The binder covers a surface of loops and strands, rich in arginine and lysine, on a bacterial YlxR domain-containing protein. It is an 81-residue minibinder that meets this surface with three helices and its N-terminal loop.

Target sequence: MTQETGARQRRKGPRPKHVPMRTCVVCRTKDAKRTFVRIVRTPQGTVEIDPTGKKNGRGAYLCTRFACWERAASGPALDRALRVEVTEEARQALRHYADVHFRRDDEGASH

Starting binder sequence: SMYFKTIEEVLDYLYELLDEIKSGKMSDWNEIEDEFEFVKNQIELFGSKEAMREFEEIFDRVFEAYRKAVKQGVPISEVLQ

This is the structural model for those sequences.
């Protein structure tokens, strides 16, 4: 906080209990944090996939839908959320992770 | 869900978080990020552009202090003013 000298009322008592929530940067679904995969901008400025949520840094979150990962890898959602240019190396890591962990949305054409 | 009746209560909560970080009562980055996301979601419910701008400025300041603290190997409370 900047040391503002406003007349803001200070709260007393315990903080409200809440479940940590996040929003998918692509589809904007809101849900409990643990249902998403975290993408982190580390304090060193690298963009990394953080499945355990243990890496320090600024987080952006993706749900488990393959299409959201494709859009994240090809579009500006992560760049905007993390305030960094996402490198091609990081974009390729996102595509690879989605290929390994999630079902493709276009598989509905069952043969 | 709404946890506050007014945007002023949300901002009061935000400044309490900032004070806890400055004093070292809250030092875990995962907890800090969770609490800041909670505040952001509450501001979104009220739709105040001014409060959102204030929130973003404060969070940017906290994140930059965090980056310095990690680089120096010290608690964030030693860096954040």
């Amino acid at each position: 906080m900047t040391q503002e000298t406003g007349a803001r009322q200070r709260r007393k008592g315990p903080r409200p209990k809440h479940v940590p929530m996040r929003t998918c940067v692509v589809c904007r679904t809101k849900d409990a944090k643990r249902t998403f995969v975290r993408i982190v901008r580390t304090p060193q400025g690298t963009v990394e996939i953080d499945p355990t949520g243990k890496k320090n840094g600024r987080g952006a979150y993706l749900c488990t839908r393959f299409a959201c990962w494709e859009r994240a890898a090809s579009g500006p959602a992560l760049d905007r959320a993390l305030r960094v240019e996402v490198t091609e190396e990081a974009r390729q890591a996102l595509r690879h992770y989605a290929d390994v962990h999630f079902r493709r949305d276009d598989e509905g054409a069952s043969h | 869900s709404m946890y506050f009746k007014t945007i002023e209560e949300v901002l009061d909560y935000l400044y309490e978080l900032l004070d806890e970080i400055k004093s070292g009562k809250m030092s875990d980055w995962n907890e800090i990020e969770d609490e800041f996301e909670f505040v952001k979601n509450q501001i979104e419910l009220f739709g105040s552009k001014e409060a959102m701008r204030e929130f973003e400025e404060i969070f940017d300041r906290v994140f930059e202090a965090y980056r310095k603290a990690v680089k120096q190997g010290v608690p964030i409370s030693e860096v954040l003013q």

All structures and binding outcomes here are computed predictions, not laboratory measurements. Each trial edits the current lead, the best binder so far, beginning with the starting design.

Problem: Binder F4 rests against target P16, and binder E31 forms a salt bridge with target R15. Binder E33, in helix 2, pairs with target R22 and R38 and hydrogen-bonds to target Y61 and the G59 backbone. Judge the F4H+E31P+E33V variant: does predicted binding drop?

Solution: Yes, it drops sharply, and no reliable pose emerges. Valine cannot replace glutamate's polar bonds, a plausible cause, though this trial cannot separate the three edits.

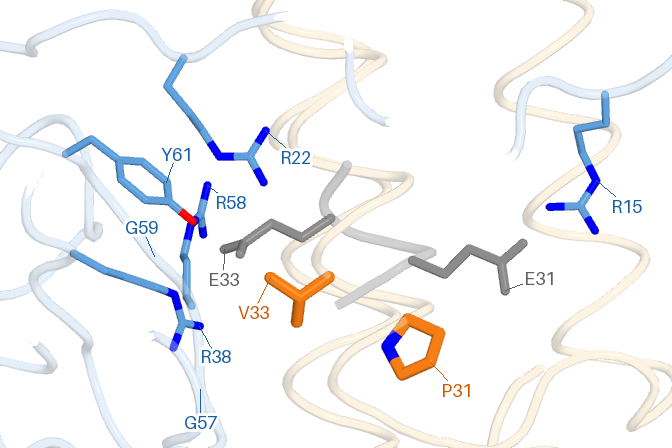
E33V and E31P near target R15, R22, R38 and Y61, with old side chains gray, new ones orange and target residues blue. These views use one predicted model apiece and draw its polar contacts as dashes; only those that persist from model to model count as bonds in the text.

Problem: Binder M2, in the opening loop, has no lasting contact with the target. Is it true that M2N would leave binding unaffected?

Solution: Yes, predicted binding is essentially unaffected. Asparagine also stays unengaged, although binder F63 now meets target R41. The edit is not kept.

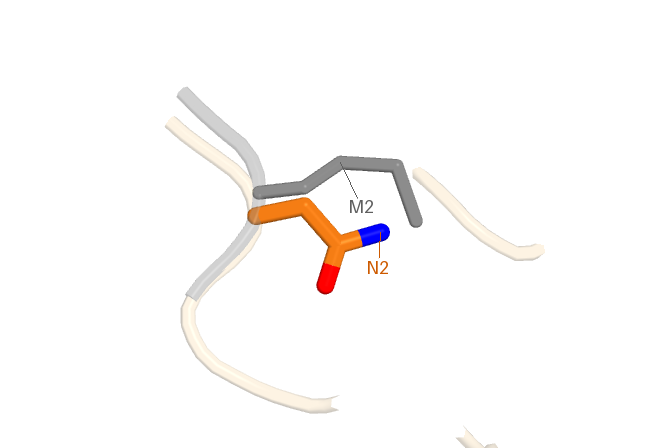
M2N, with no target residue near enough to draw.

Problem: Evaluate E33Q, which puts a neutral amide in place of the carboxylate facing target R22, R38, G59 and Y61. What happens to affinity?

Solution: Predicted affinity decreases. Glutamine hydrogen-bonds to target R38 and the backbone of G57 and G59, but the salt bridges are gone. Since the shape hardly changes, negative charge probably matters here.

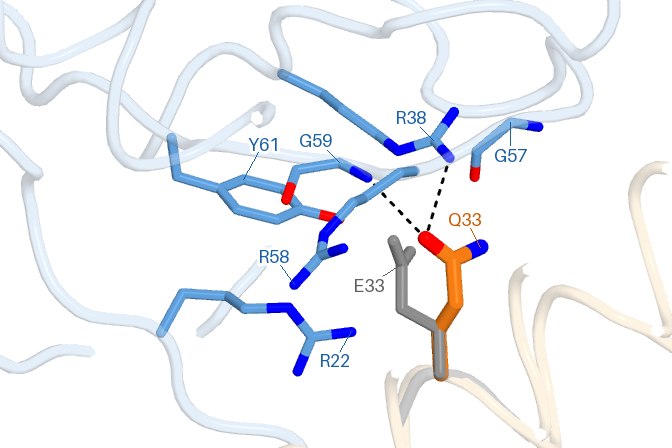
E33Q beside target R22, R38, G57 and G59.

Problem: Binder Y13 lies against target R11, R15 and P16, binder E33 pairs with target R22 and R38, and binder F59 leans on target R58. What would you expect from Y13L+E33F+F59P?

Solution: Expect much weaker binding, with no dependable placement on the target. A smaller side chain at 13, the lost charge at 33 and a proline disturbing helix 3 could each contribute.

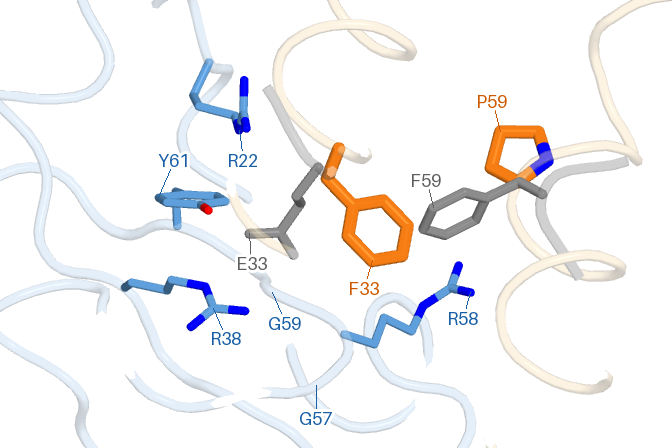
E33F and F59P near target R22, R38 and R58.

Problem: In helix 1, binder L18 has no regular target partner, while E20 pairs with target R15. Binder N30 grazes target K33 and G53. Does L18F+E20Y+N30T leave binding intact?

Solution: No, it impairs predicted binding. Binder F18 finds no partner, Y20 only brushes target R15, and binder T30 grazes target K33. The lost salt bridge is a likely cause, though it is not isolated.

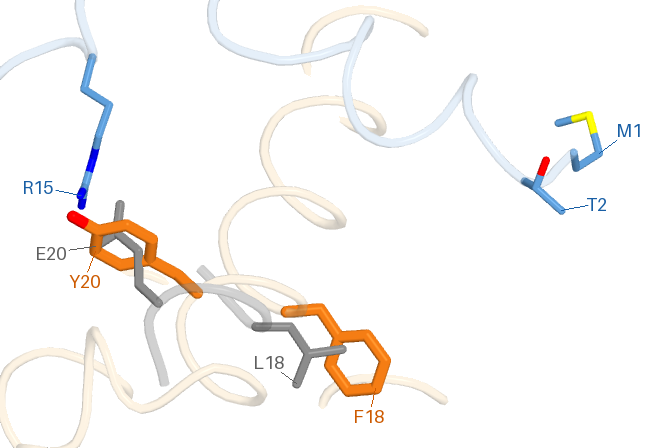
E20Y and L18F with target M1, T2 and R15.

Problem: Binder E20 pairs with target R15, and binder E44 lightly touches target K30. Judge E20Q+E44D: does binding drop?

Solution: Yes, it is predicted to drop. Binder Q20 lets go of the target, while D44 keeps its faint contact. Two setbacks now share the loss of E20, suggesting that its charge is useful.

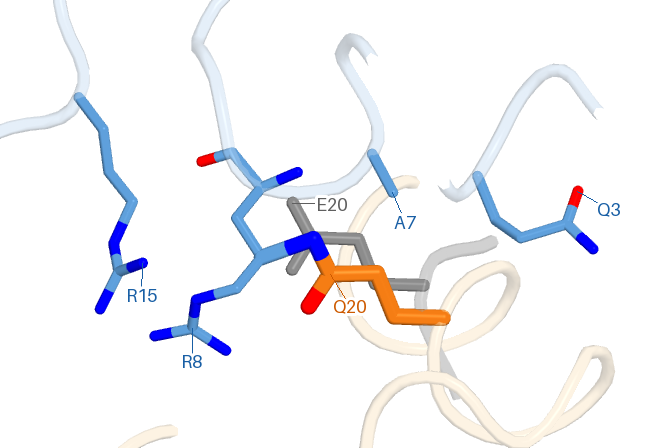
E20Q with target Q3, A7, R8 and R15.

Problem: Binder F63, in helix 3, lies against target G57 and R58. Is it true that F63W would leave binding unaffected?

Solution: No, predicted binding rises. Tryptophan keeps both partners, and its larger ring may cover them better, even though binder E33 loses its salt bridge to target R22. This variant replaces the starting design as the current lead.

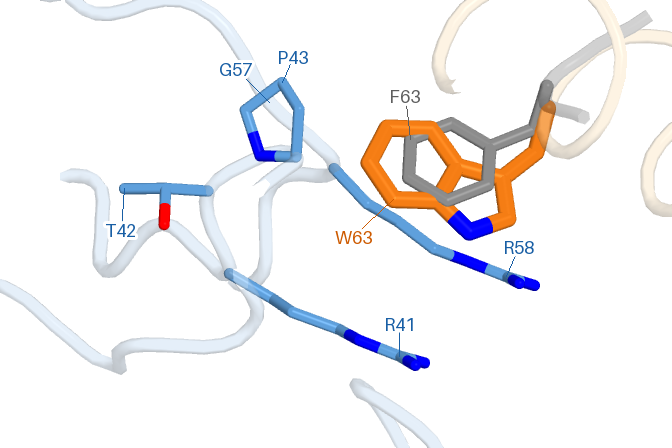
F63W among target R41, T42, P43, G57 and R58.

Problem: Binder E33 bonds to target R38 and the G59 backbone, and binder E56 pairs with target R83. Evaluate E33Y+E56Q: how does affinity respond?

Solution: Predicted affinity decreases greatly. Tyrosine lies against target R58 and G59 and keeps the backbone bond, while glutamine scarcely reaches target R83. Binder W63 gains target P43, and binder N41 loses its hydrogen bond to target K30. The added packing apparently cannot make up for the missing salt bridges.

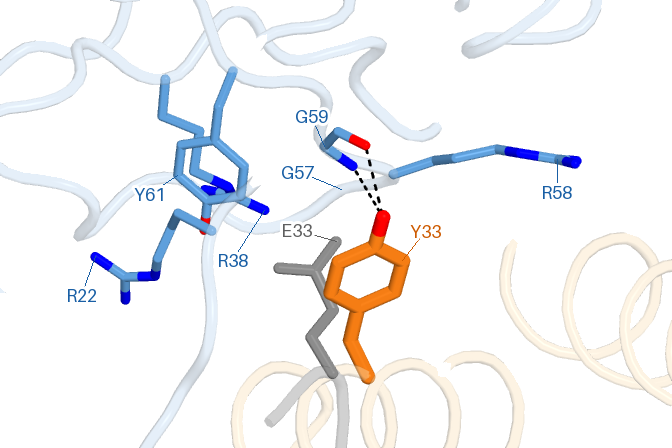
E33Y near target R22, R38, R58 and G59.

Problem: Binder L17, in helix 1, grazes target R15, and binder W63 covers target G57 and R58. What would you expect from L17P+W63F?

Solution: Expect far weaker binding. Phenylalanine keeps the same partners, and proline has none. Binder Y13 and E16 lose target R11, although binder E33 and E35 gain salt bridges to target R22 and R15, respectively. Undoing the tryptophan probably costs something, and proline may also distort helix 1.

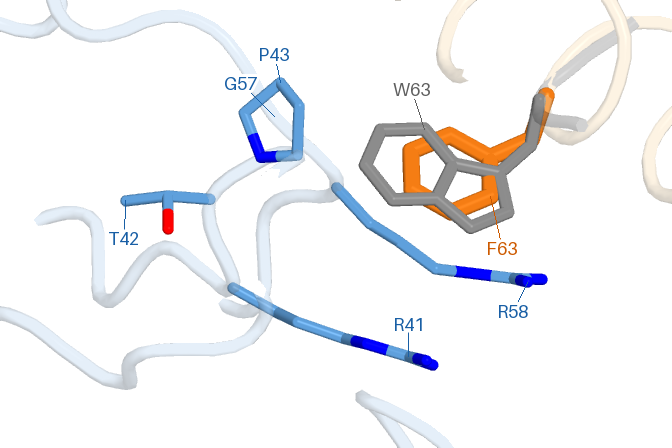
W63F near target P43, G57 and R58.

Problem: Binder E16, in helix 1, forms a salt bridge with target R11. Does E16K leave binding intact?

Solution: Yes, predicted binding is essentially untouched. Lysine makes no lasting contact, and binder Y13 also loses target R11, so that arginine seems dispensable. The current lead stays.

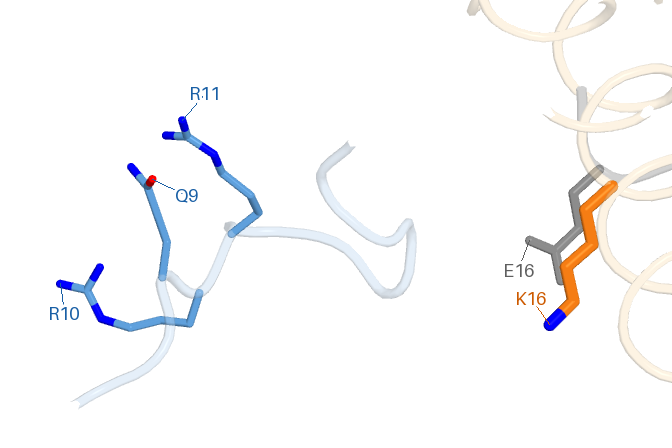
E16K with target Q9, R10 and R11.

Problem: In helix 2, binder N30 brushes target G53, and binder E37 rests on target R22. Judge N30H+E37M: does binding drop?

Solution: No, predicted binding climbs, and both edits are kept. Histidine nestles against target K54, hydrogen-bonding to its backbone and to target N56, while methionine stays on target R22. Either edit could be responsible. Meanwhile, binder N41 loses its bond to target K30, and binder R67 comes near target R41.

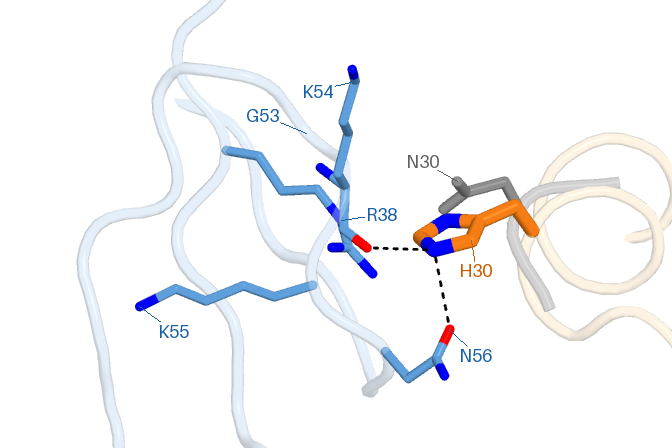
N30H near target G53, K54, K55 and N56.

Problem: Binder Y15 grazes target T2, binder E20 pairs with target R15, and binder E33 bonds to target R38, G59 and Y61. Is it true that Y15H+E20K+E33T would leave binding unaffected?

Solution: No, predicted binding falls steeply, leaving no trustworthy pose. Removing two acids that face arginines, and making one of them positive, probably spoils the charge match.

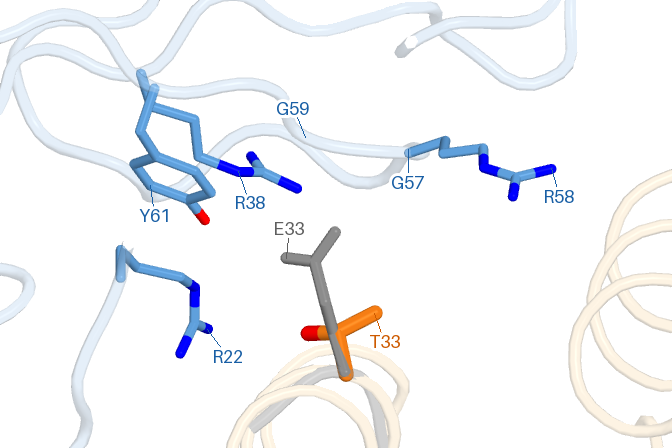
E33T, laid onto the earlier design's pose, near target R22, R38, G59 and Y61.

Problem: Binder E31, in helix 2, pairs with target R15. Evaluate E31P alone: what is its effect on affinity?

Solution: There is no discernible effect on predicted affinity, and the edit is not kept. The salt bridge disappears, but seems expendable, and proline may be tolerated this early in the helix. That points suspicion toward the other edits in the first trial.

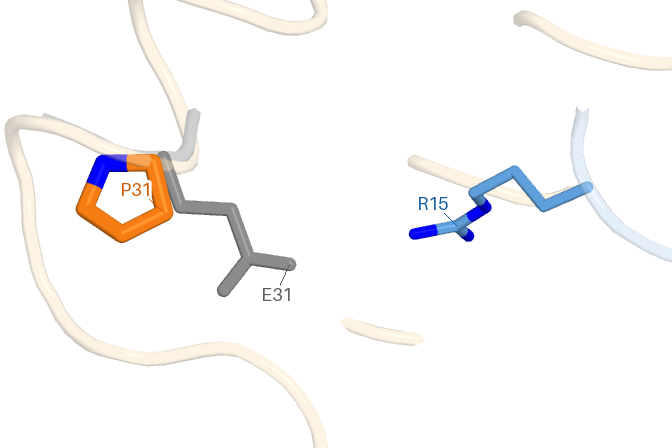
E31P with target R15.

Problem: Binder K5, in the opening loop, has no regular target partner. Binder R67, in helix 3, touches target P43 and sits near target R41. What would you expect from K5D+R67A?

Solution: Expect stronger binding, and both edits join the current lead. Aspartate stays unengaged, alanine still touches target P43, and binder W63 gains target T42 and P43. Removing the arginine may relieve repulsion and let the tryptophan settle, though both edits also make the binder more negative toward a positive surface.

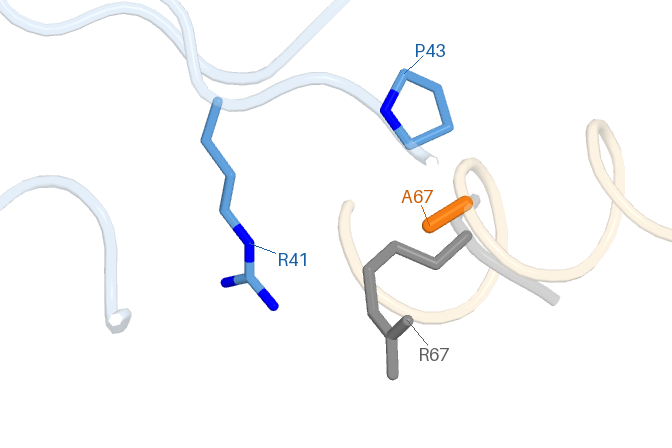
R67A beside target R41 and P43.

Problem: Binder M2 is unengaged, H30 hydrogen-bonds to target N56 and the backbone of target K54 and K55, and binder F59 leans on target R58. Does M2N+H30D+F59Y leave binding intact?

Solution: Yes, and it improves predicted binding, so all three edits are kept. Asparagine remains free, aspartate merely grazes target G53, and tyrosine stays on target R58. Binder E33 gains packing against target R22 and Y61, while binder W29 loses packing against target G57. With histidine's bonds gone, the contacts do not readily explain the gain, though added negative charge may help.

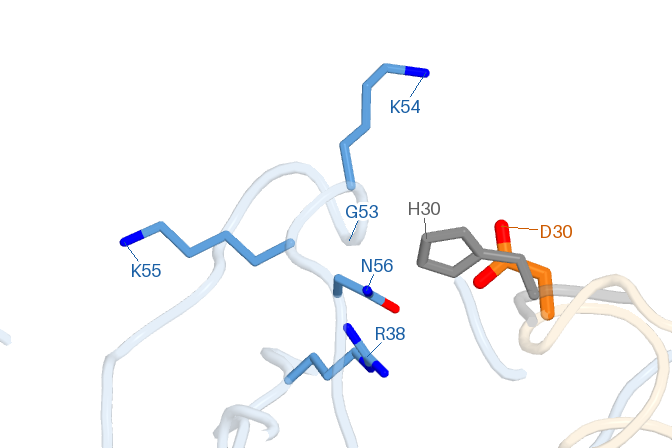
H30D near target R38, G53, K54 and N56.

Problem: Binder E33 bonds to target R22, R38, G59 and Y61, while binder N41 skims target M21, T23 and K30. Judge E33F+N41E: does binding drop?

Solution: Yes, predicted binding drops heavily, with no credible pose. An extra acid farther along helix 2 apparently cannot stand in for the one at 33.

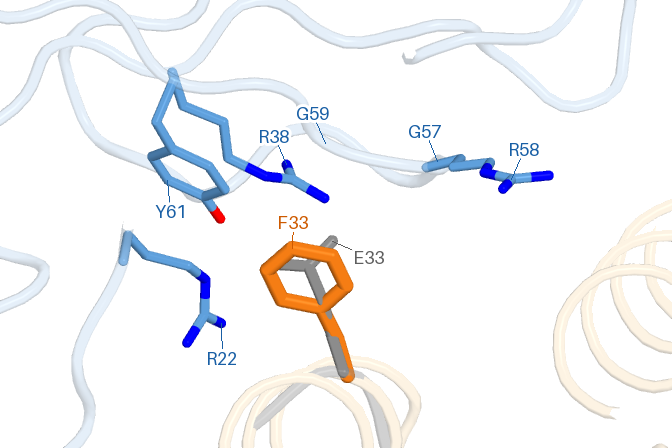
E33F, laid onto the earlier design's pose, near target R22, R38 and Y61.

The best design overall carries M2N+K5D+N30D+E37M+F59Y+F63W+R67A. It is predicted to bind far better than the starting design, with a confidently modelled interface.

Final binder sequence: SNYFDTIEEVLDYLYELLDEIKSGKMSDWDEIEDEFMFVKNQIELFGSKEAMREFEEIYDRVWEAYAKAVKQGVPISEVLQ

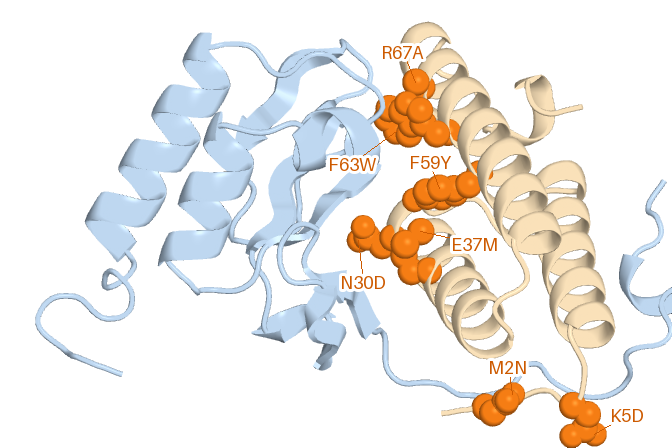
The final complex, with the target pale blue, the binder pale orange and side chains that differ from the start as orange spheres.

Against this target, the predictions favor an acidic binder face supported by aromatic packing. The clearest preference is glutamate at binder position 33, facing target R22, R38, G59 and Y61. Every variant that replaces it fares worse, even with glutamine as the only edit. Glutamate at binder position 20, opposite target R15, also looks valuable, though that evidence comes from combined edits. Binder D34, E44, E56 and D60 supply further salt bridges whose individual worth is untested, whereas those of E16 and E31 can each be spared.

For packing, the predictions favor tryptophan over phenylalanine at binder position 63, between the target's R41 to P43 segment and its G57 and R58. A small neutral residue at binder position 67 appears to suit the same patch, but it earns its place only alongside other edits, as do binder D5, D30, M37 and Y59. The predictions argue against removing the acids at 33 and 20 and, more tentatively, against a positive charge near target R41 or proline within the binder's helices at 17 and 59.